Client: The target is a DUF5615 domain-containing protein from Pedobacter, and the binder is a 77-residue minibinder.

Target sequence: MNTFTNDWEFWLDENISPIIAKWLMEEINIKCISFHFLKLNKTSDIEVYNLARSKEKVIVISKDSDFPELVAWKGTPPKVIFLKFGNCSNKKFYEKLKSKIYDAMEELIYGDLDIFEINKD

Starting design: MKIDELDDDLLRIIRDMLINDDIRRANARLTRFRRADDPRIEYVIVVRDSSGRRYRVVFRAYRDDPDRLRLYDVSRD

Computed backbone of the complex, before any changes:
């Protein structure tokens, strides 16, 4: 039983490869949803925000500043992991995310943070 | 209080409201933000003036020294 993530879902922005969601579920044992296909159906960031807000226990993992900015202007929930990795292989992307994701989950789920930024360094 | 422009007096009032955990009682939003490589907490406060214009104010502080808030950024919509 994963006591860190009780009913929390991790929603991966469309710009994050679905393979990252698979690796997170397999290795970290968290519930991930990849929104890659929602963007193909013209689902906007505000629509994703409203869905996440109504579900409440959602952490959005995003590579661009639009979603964290939306949360800052419109409020939390949802909470955000904001990734500033730049262009890199999926393997390097996952290794960096994995190195910080437990700290992010602790602060966002059990602490009082709303947004946790992870950069290259 | 009238919010026609963001000035030093308004920033002091916002800082005091943050310290006293009064942000929710004002017509304002507070978001707590941290960068993984920086131990400081960023307190992002969005306030509206009487005309509905939004201002974004960011203070930084270490979690264990919350009275030492430093103004980091100010912007308006």
């Amino acid at each position: 039983m994963n006591t860190f993530t009780n009913d929390w879902e991790f929603w991966l922005d469309e710009n994050i490869s679905p393979i990252i969601a698979k690796w997170l579920m397999e290795e970290i044992n968290i519930k991930c949803i990849s929104f890659h296909f929602l963007k193909l159906n013209k689902t906007s960031d505000i629509e994703v925000y409203n869905l996440a807000r109504s579900k409440e226990k959602v952490i959005v993992i995003s590579k661009d500043s639009d979603f964290p900015e939306l949360v800052a202007w419109k409020g939390t929930p949802p909470k955000v992991i904001f990734l500033k990795f730049g262009n890199c292989s999926n393997k390097k992307f996952y290794e960096k995310l994995k190195s910080k994701i437990y700290d992010a989950m602790e602060e966002l789920i059990y602490g009082d943070l709303d947004i946790f930024e992870i950069n290259k360094d | 209080m009238k919010i026609d422009e963001l000035d030093d007096d308004l920033l002091r009032i916002i800082r005091d409201m943050l310290i006293n955990d009064d942000i929710r009682r004002a017509n304002a939003r507070l978001t707590r933000f941290r960068r993984a490589d920086d131990p400081r907490i960023e307190y992002v406060i969005v306030v509206r003036d009487s005309s509905g214009r939004r201002y974004r104010v960011v203070f930084r502080a270490y979690r264990d020294d919350p009275d030492r808030l430093r103004l980091y950024d100010v912007s308006r919509d």

How does the binder sit?

Consultant: All structures and outcomes here are computed rather than measured, so the predicted effects on binding may be mistaken. The binder's first strand pairs with a target strand, with backbone hydrogen bonds from binder Arg32 and Arg34 to target Asp114, Ile115 and Glu117. Binder Arg32, Arg34 and Ile41 gather around target Leu113, while binder Val46, Arg54 and Arg56 meet Trp73 on a target helix. Binder Arg35 and Arg63 form salt bridges with target Glu117 and Glu107, respectively.

Client: Each round is compared with the best binder so far, the parent sequence. How do the replacements p.Arg32Ile and p.Arg35Pro fare?

Consultant: The pair is inferior by the score, with no reliable bound pose. Proline cannot keep Arg35's salt bridge to target Glu117 and generally suits strands poorly, but the change at 32 may also contribute.

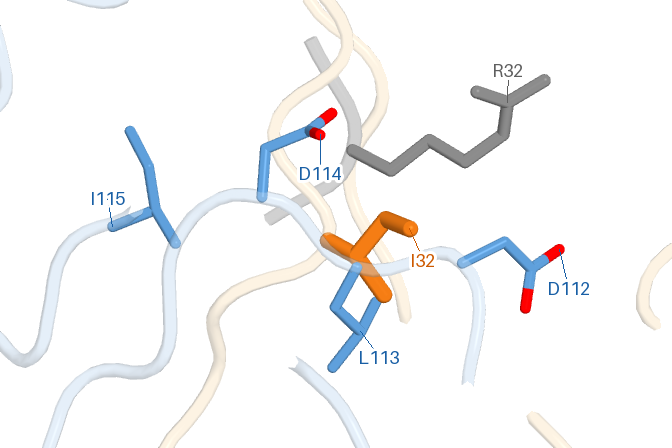
p.Arg32Ile overlaid on the parent pose near target Asp112 to Ile115, with the old side chain gray, the new one orange and target residues blue. Each close-up shows one of several predicted models, with close polar atoms joined by dashes; the description keeps to bonds found in a majority of the models.

Client: What about p.Arg32Ala with p.Arg34Val?

Consultant: That is far inferior, and its placement is uncertain. Both arginines lie against target Leu113 in the parent sequence, and shorter side chains may leave it poorly covered.

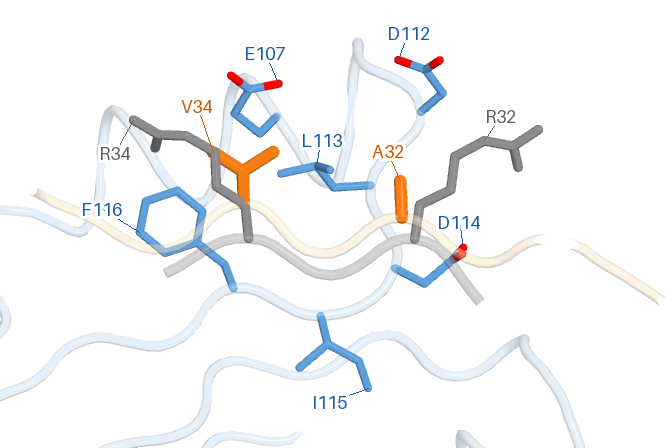
p.Arg32Ala and p.Arg34Val on the parent pose, near target Glu107 and Asp112 to Phe116.

Client: And p.Arg32Gly with p.Arg63Tyr?

Consultant: By the score it is far inferior, and no dependable complex emerges. Glycine may loosen the paired strand, while tyrosine lacks the charge for a salt bridge to target Glu107.

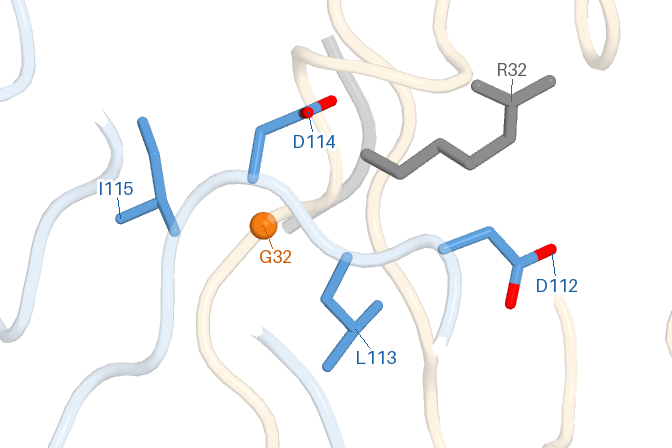
p.Arg32Gly on the parent pose, beside target Asp112 to Ile115.

Client: What does p.Arg34Ile do alone?

Consultant: It gives an inferior design whose pose is unresolved. Arg34 touches target Leu113 while its backbone pairs with the target strand. Isoleucine is hydrophobic and favors strands, so arginine's reach or charge probably matters here.

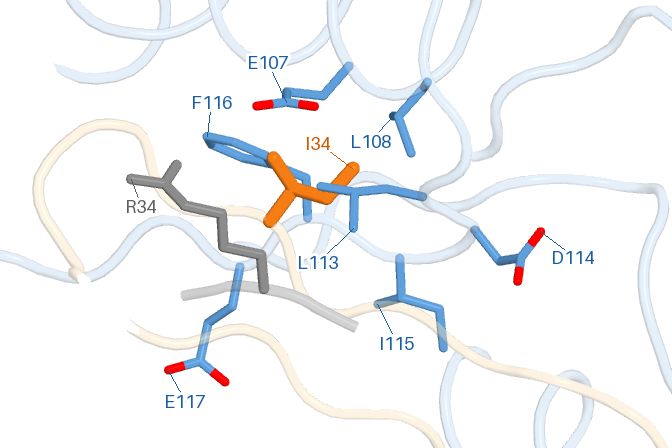
p.Arg34Ile on the parent pose, with target Glu107, Leu113, Ile115 and Glu117.

Client: How about p.Thr31Trp?

Consultant: The result is far inferior. Thr31 rests against target Asp114 and Ile115, where tryptophan's double ring may not fit, though there is no trustworthy pose to confirm that.

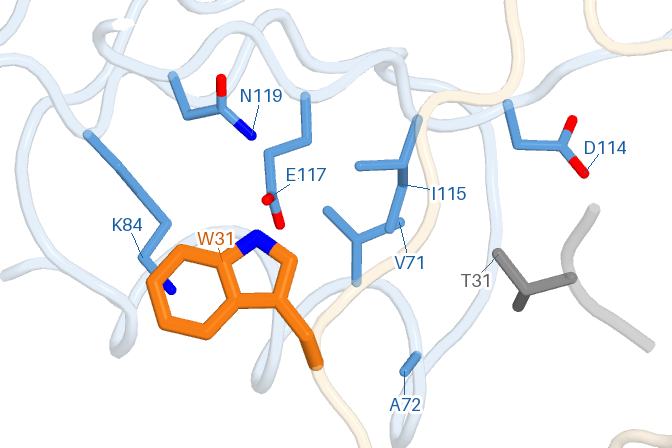
p.Thr31Trp on the parent pose, near target Ala72, Asp114 and Ile115.

Client: And p.Arg32Tyr?

Consultant: It is far inferior by the score and cannot be placed reliably. Arg32 lies against target Asp112 and Leu113, and a rigid, neutral ring plausibly suits that acidic edge less than a flexible, positive chain.

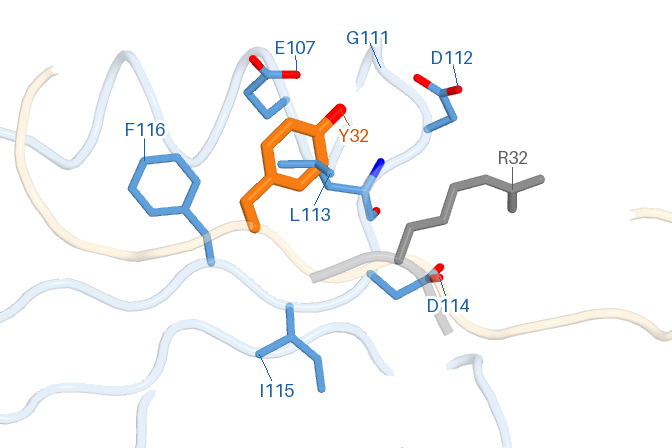
p.Arg32Tyr on the parent pose, with target Glu107 and Gly111 to Phe116.

Client: What comes of p.Val46Ser with p.Arg63Val?

Consultant: A far inferior variant, with no clear docking arrangement. Serine offers target Trp73 less hydrophobic surface, and valine at 63 gives up the salt bridge to target Glu107. Either could be responsible.

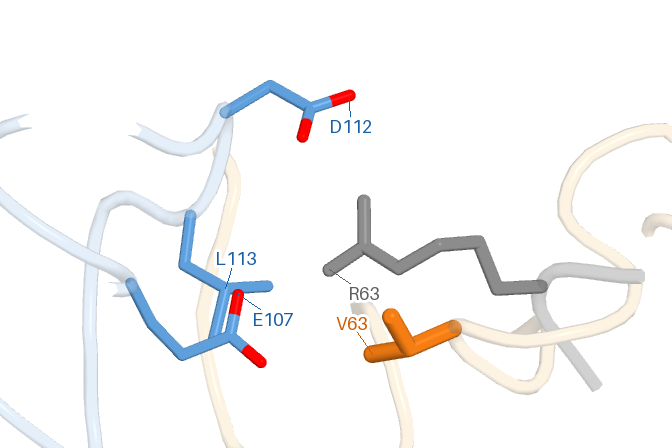
p.Arg63Val on the parent pose, near target Glu107, Asp112 and Leu113.

Client: How does p.Arg32Gly do with p.Ile41Asn?

Consultant: This round is far inferior too, and the pose is uncertain. Both original residues touch target Leu113, so removing one side chain and making the other polar probably erodes that hydrophobic contact.

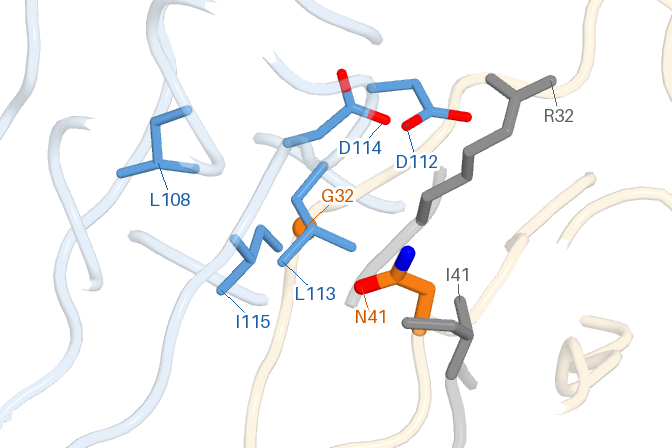
p.Arg32Gly and p.Ile41Asn on the parent pose, near target Leu108 and Asp112 to Ile115.

Client: And p.Val46Ile with p.Arg63Tyr?

Consultant: They are inferior by a wide margin, without a credible pose. Isoleucine adds bulk beside target Trp73, and the charge facing target Glu107 disappears. Every variant lacking Arg63 fares badly, but each carries a second replacement.

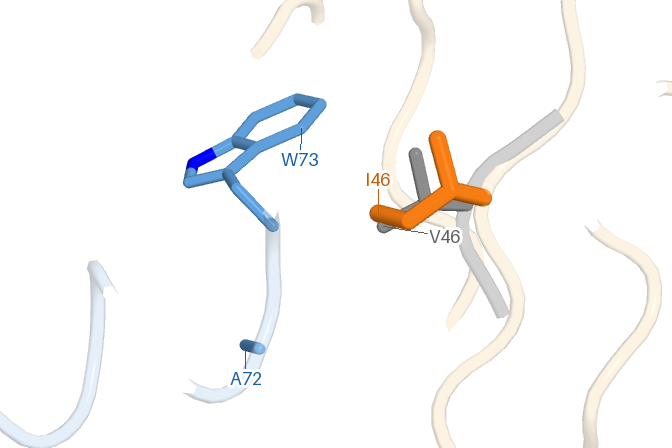
p.Val46Ile on the parent pose, beside target Ala72 and Trp73.

Client: What about p.Arg34Val with p.Ile41Leu?

Consultant: The score rates it far inferior, so the starting design remains the parent sequence. Both positions contact target Leu113. The new geometry is unresolved, but hydrophobic character alone seems insufficient there.

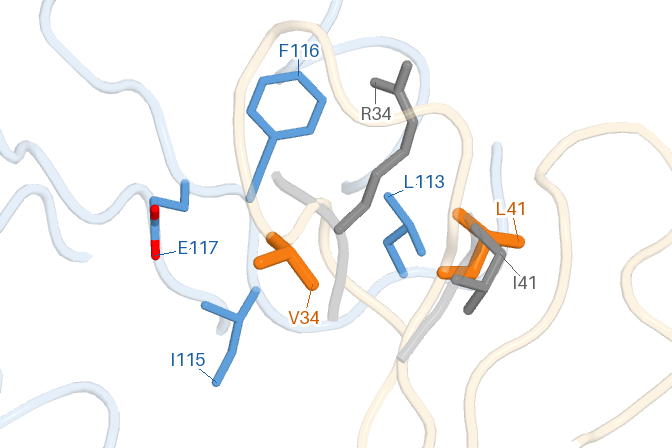
p.Arg34Val and p.Ile41Leu on the parent pose, with target Leu113 and Ile115 to Glu117.

Client: How does p.Arg32Lys compare?

Consultant: It is superior by the score and becomes the parent sequence. Lysine keeps the backbone hydrogen bonds and the contacts with target Asp112 and Leu113, and adds a salt bridge to Asp112, a likely reason for the gain. Elsewhere, binder Ala36 now meets target Lys100, binder Arg48 takes over from Arg56 against target Trp73, and binder Arg29 is no longer close to the like charge of target Arg53.

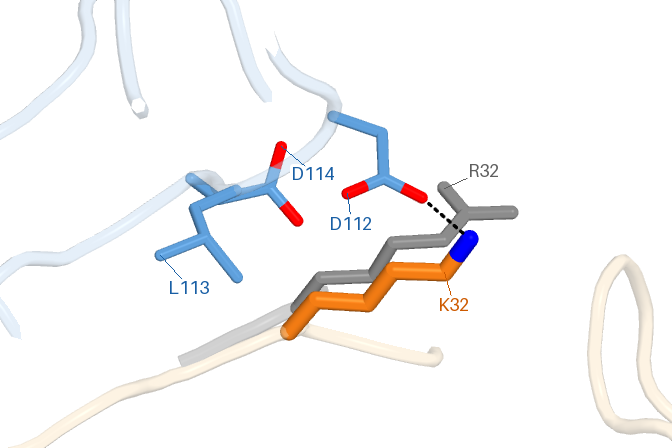
p.Arg32Lys with target Asp112, Leu113 and Asp114.

Client: What happens with p.Leu30Lys and p.Val46Ala?

Consultant: The design is far inferior, and its position on the target becomes doubtful. Leu30 only grazes target Asp114, but a charge there could disturb the binder's fold. Alanine may also be too short to reach target Trp73 as valine does.

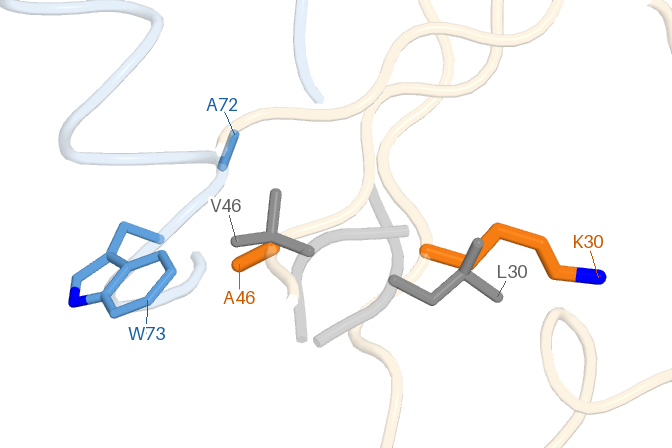
p.Val46Ala and p.Leu30Lys, with target Ala72 and Trp73.

Client: And p.Ile23Ser with p.Thr31Tyr?

Consultant: Together they are superior, and both carry forward alongside Lys32. Tyr31 touches target Ala72, Asp114 and Ile115, just as threonine does in the parent sequence, while loop position 23 has no lasting target contact before or after. A single ring might fill this site better than threonine or the larger tryptophan, but neither replacement can be credited separately.

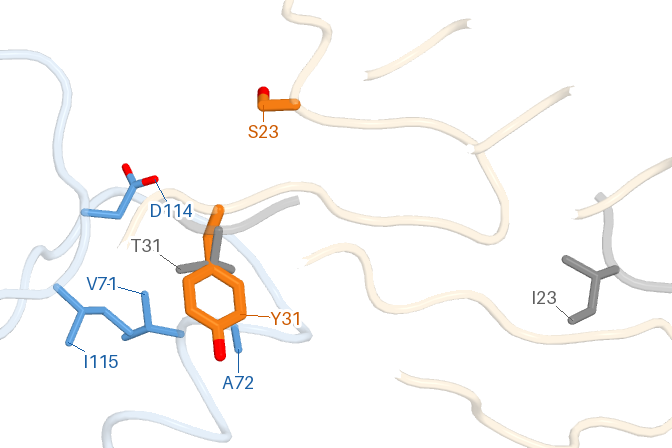
p.Thr31Tyr and p.Ile23Ser, with target Val71, Ala72, Asp114 and Ile115.

Client: What is the effect of p.Ala36Gly?

Consultant: It makes the design far inferior by the score. Glycine keeps the backbone hydrogen bond to target Glu117 but loses alanine's contacts with target Lys100, Phe116 and Ile118. Binder Arg35 also loses its packing against Glu117. One methyl group apparently helps anchor the loop just past the strand.

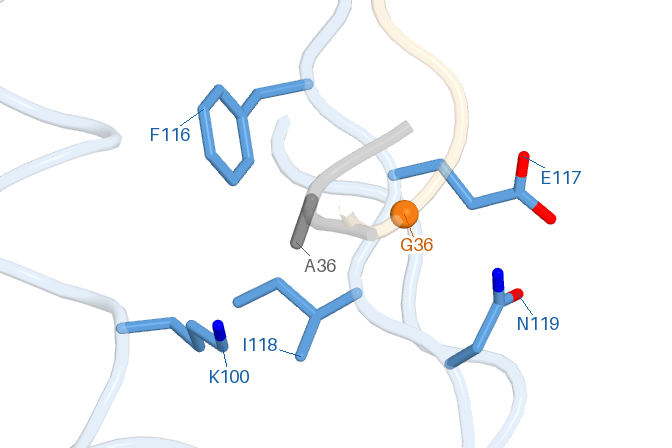
p.Ala36Gly with target Lys100 and Phe116 to Asn119.

Client: How about p.Tyr31Glu with p.Val46Ala?

Consultant: That combination is far inferior and lacks a convincing pose. Glutamate puts a negative charge where tyrosine meets target Asp114, which could cause repulsion, and alanine again trims the side chain facing target Trp73.

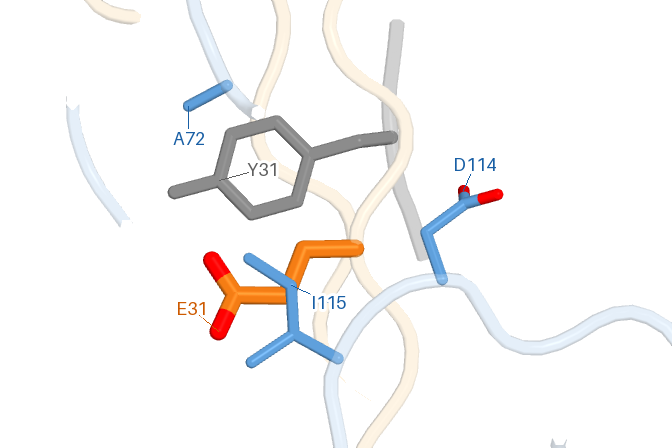
p.Tyr31Glu on the parent pose, near target Ala72, Asp114 and Ile115.

Client: And p.Ala26Pro?

Consultant: It is about level by the score, so the parent sequence stays. Neither alanine nor proline at this loop position makes sustained contact with the target.

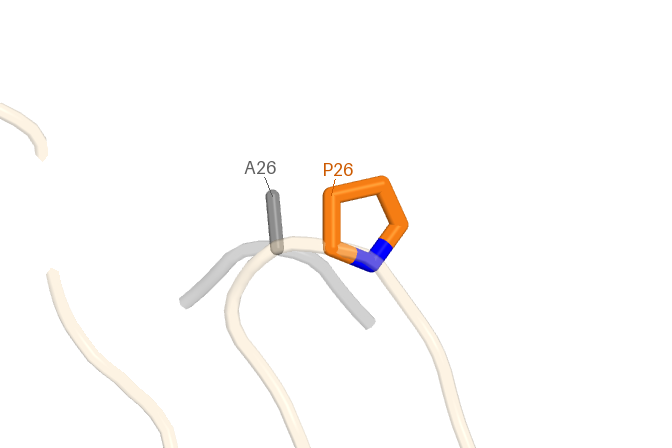
p.Ala26Pro, with no target residue close enough to draw.

Client: What about p.Ala26Pro together with p.Arg40Tyr?

Consultant: The pair is far superior, and both are kept. Since proline alone changes little, the gain points to Tyr40, on the binder's second strand, either by itself or in concert with Pro26. Neither position steadily touches the target, before or after. The only new proximity, binder Asp21 near target Asp112, brings like charges together, so the contacts do not explain this result.

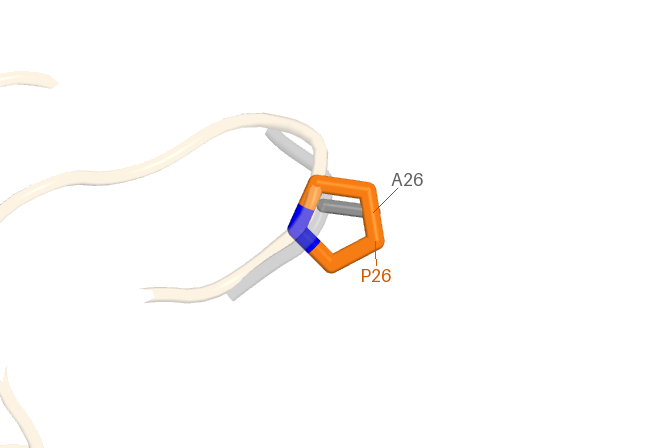
p.Ala26Pro in the paired variant, with no target residue near enough to show.

Client: Which design is best overall?

Consultant: The one carrying p.Ile23Ser, p.Ala26Pro, p.Thr31Tyr, p.Arg32Lys and p.Arg40Tyr. It is far superior to the start by the score, and its interface is predicted with confidence.

Final sequence: MKIDELDDDLLRIIRDMLINDDSRRPNARLYKFRRADDPYIEYVIVVRDSSGRRYRVVFRAYRDDPDRLRLYDVSRD

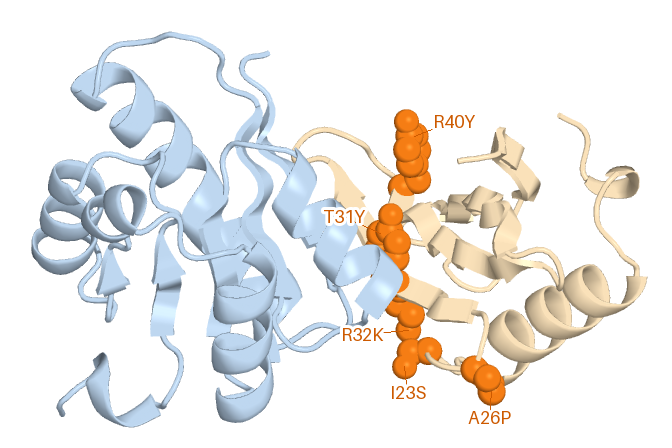
The whole final complex, with the target pale blue, the binder pale orange and side chains that differ from the start as orange spheres.

Client: So what does this target want from a binder?

Consultant: The predictions favor a strand paired with target Asp114 to Glu117, with binder positions 31 to 36 carrying the core of the interface. They prefer lysine at 32 beside target Asp112, arginine at 34 over target Leu113, and alanine rather than glycine at 36 against target Lys100 and Phe116.

On evidence from paired replacements, they also favor binder Tyr31 against target Ala72, Asp114 and Ile115, binder Ile41 on target Leu113, binder Val46 on target Trp73, and binder Arg35 and Arg63 opposite the target's glutamates. Away from the interface, they favor Tyr40 in a binder carrying Pro26.

They argue against tryptophan at 31, uncharged residues at 32 and beta-branched residues at 34, and, less directly, against glutamate at 31, proline at 35 and smaller or polar side chains at the hydrophobic contacts.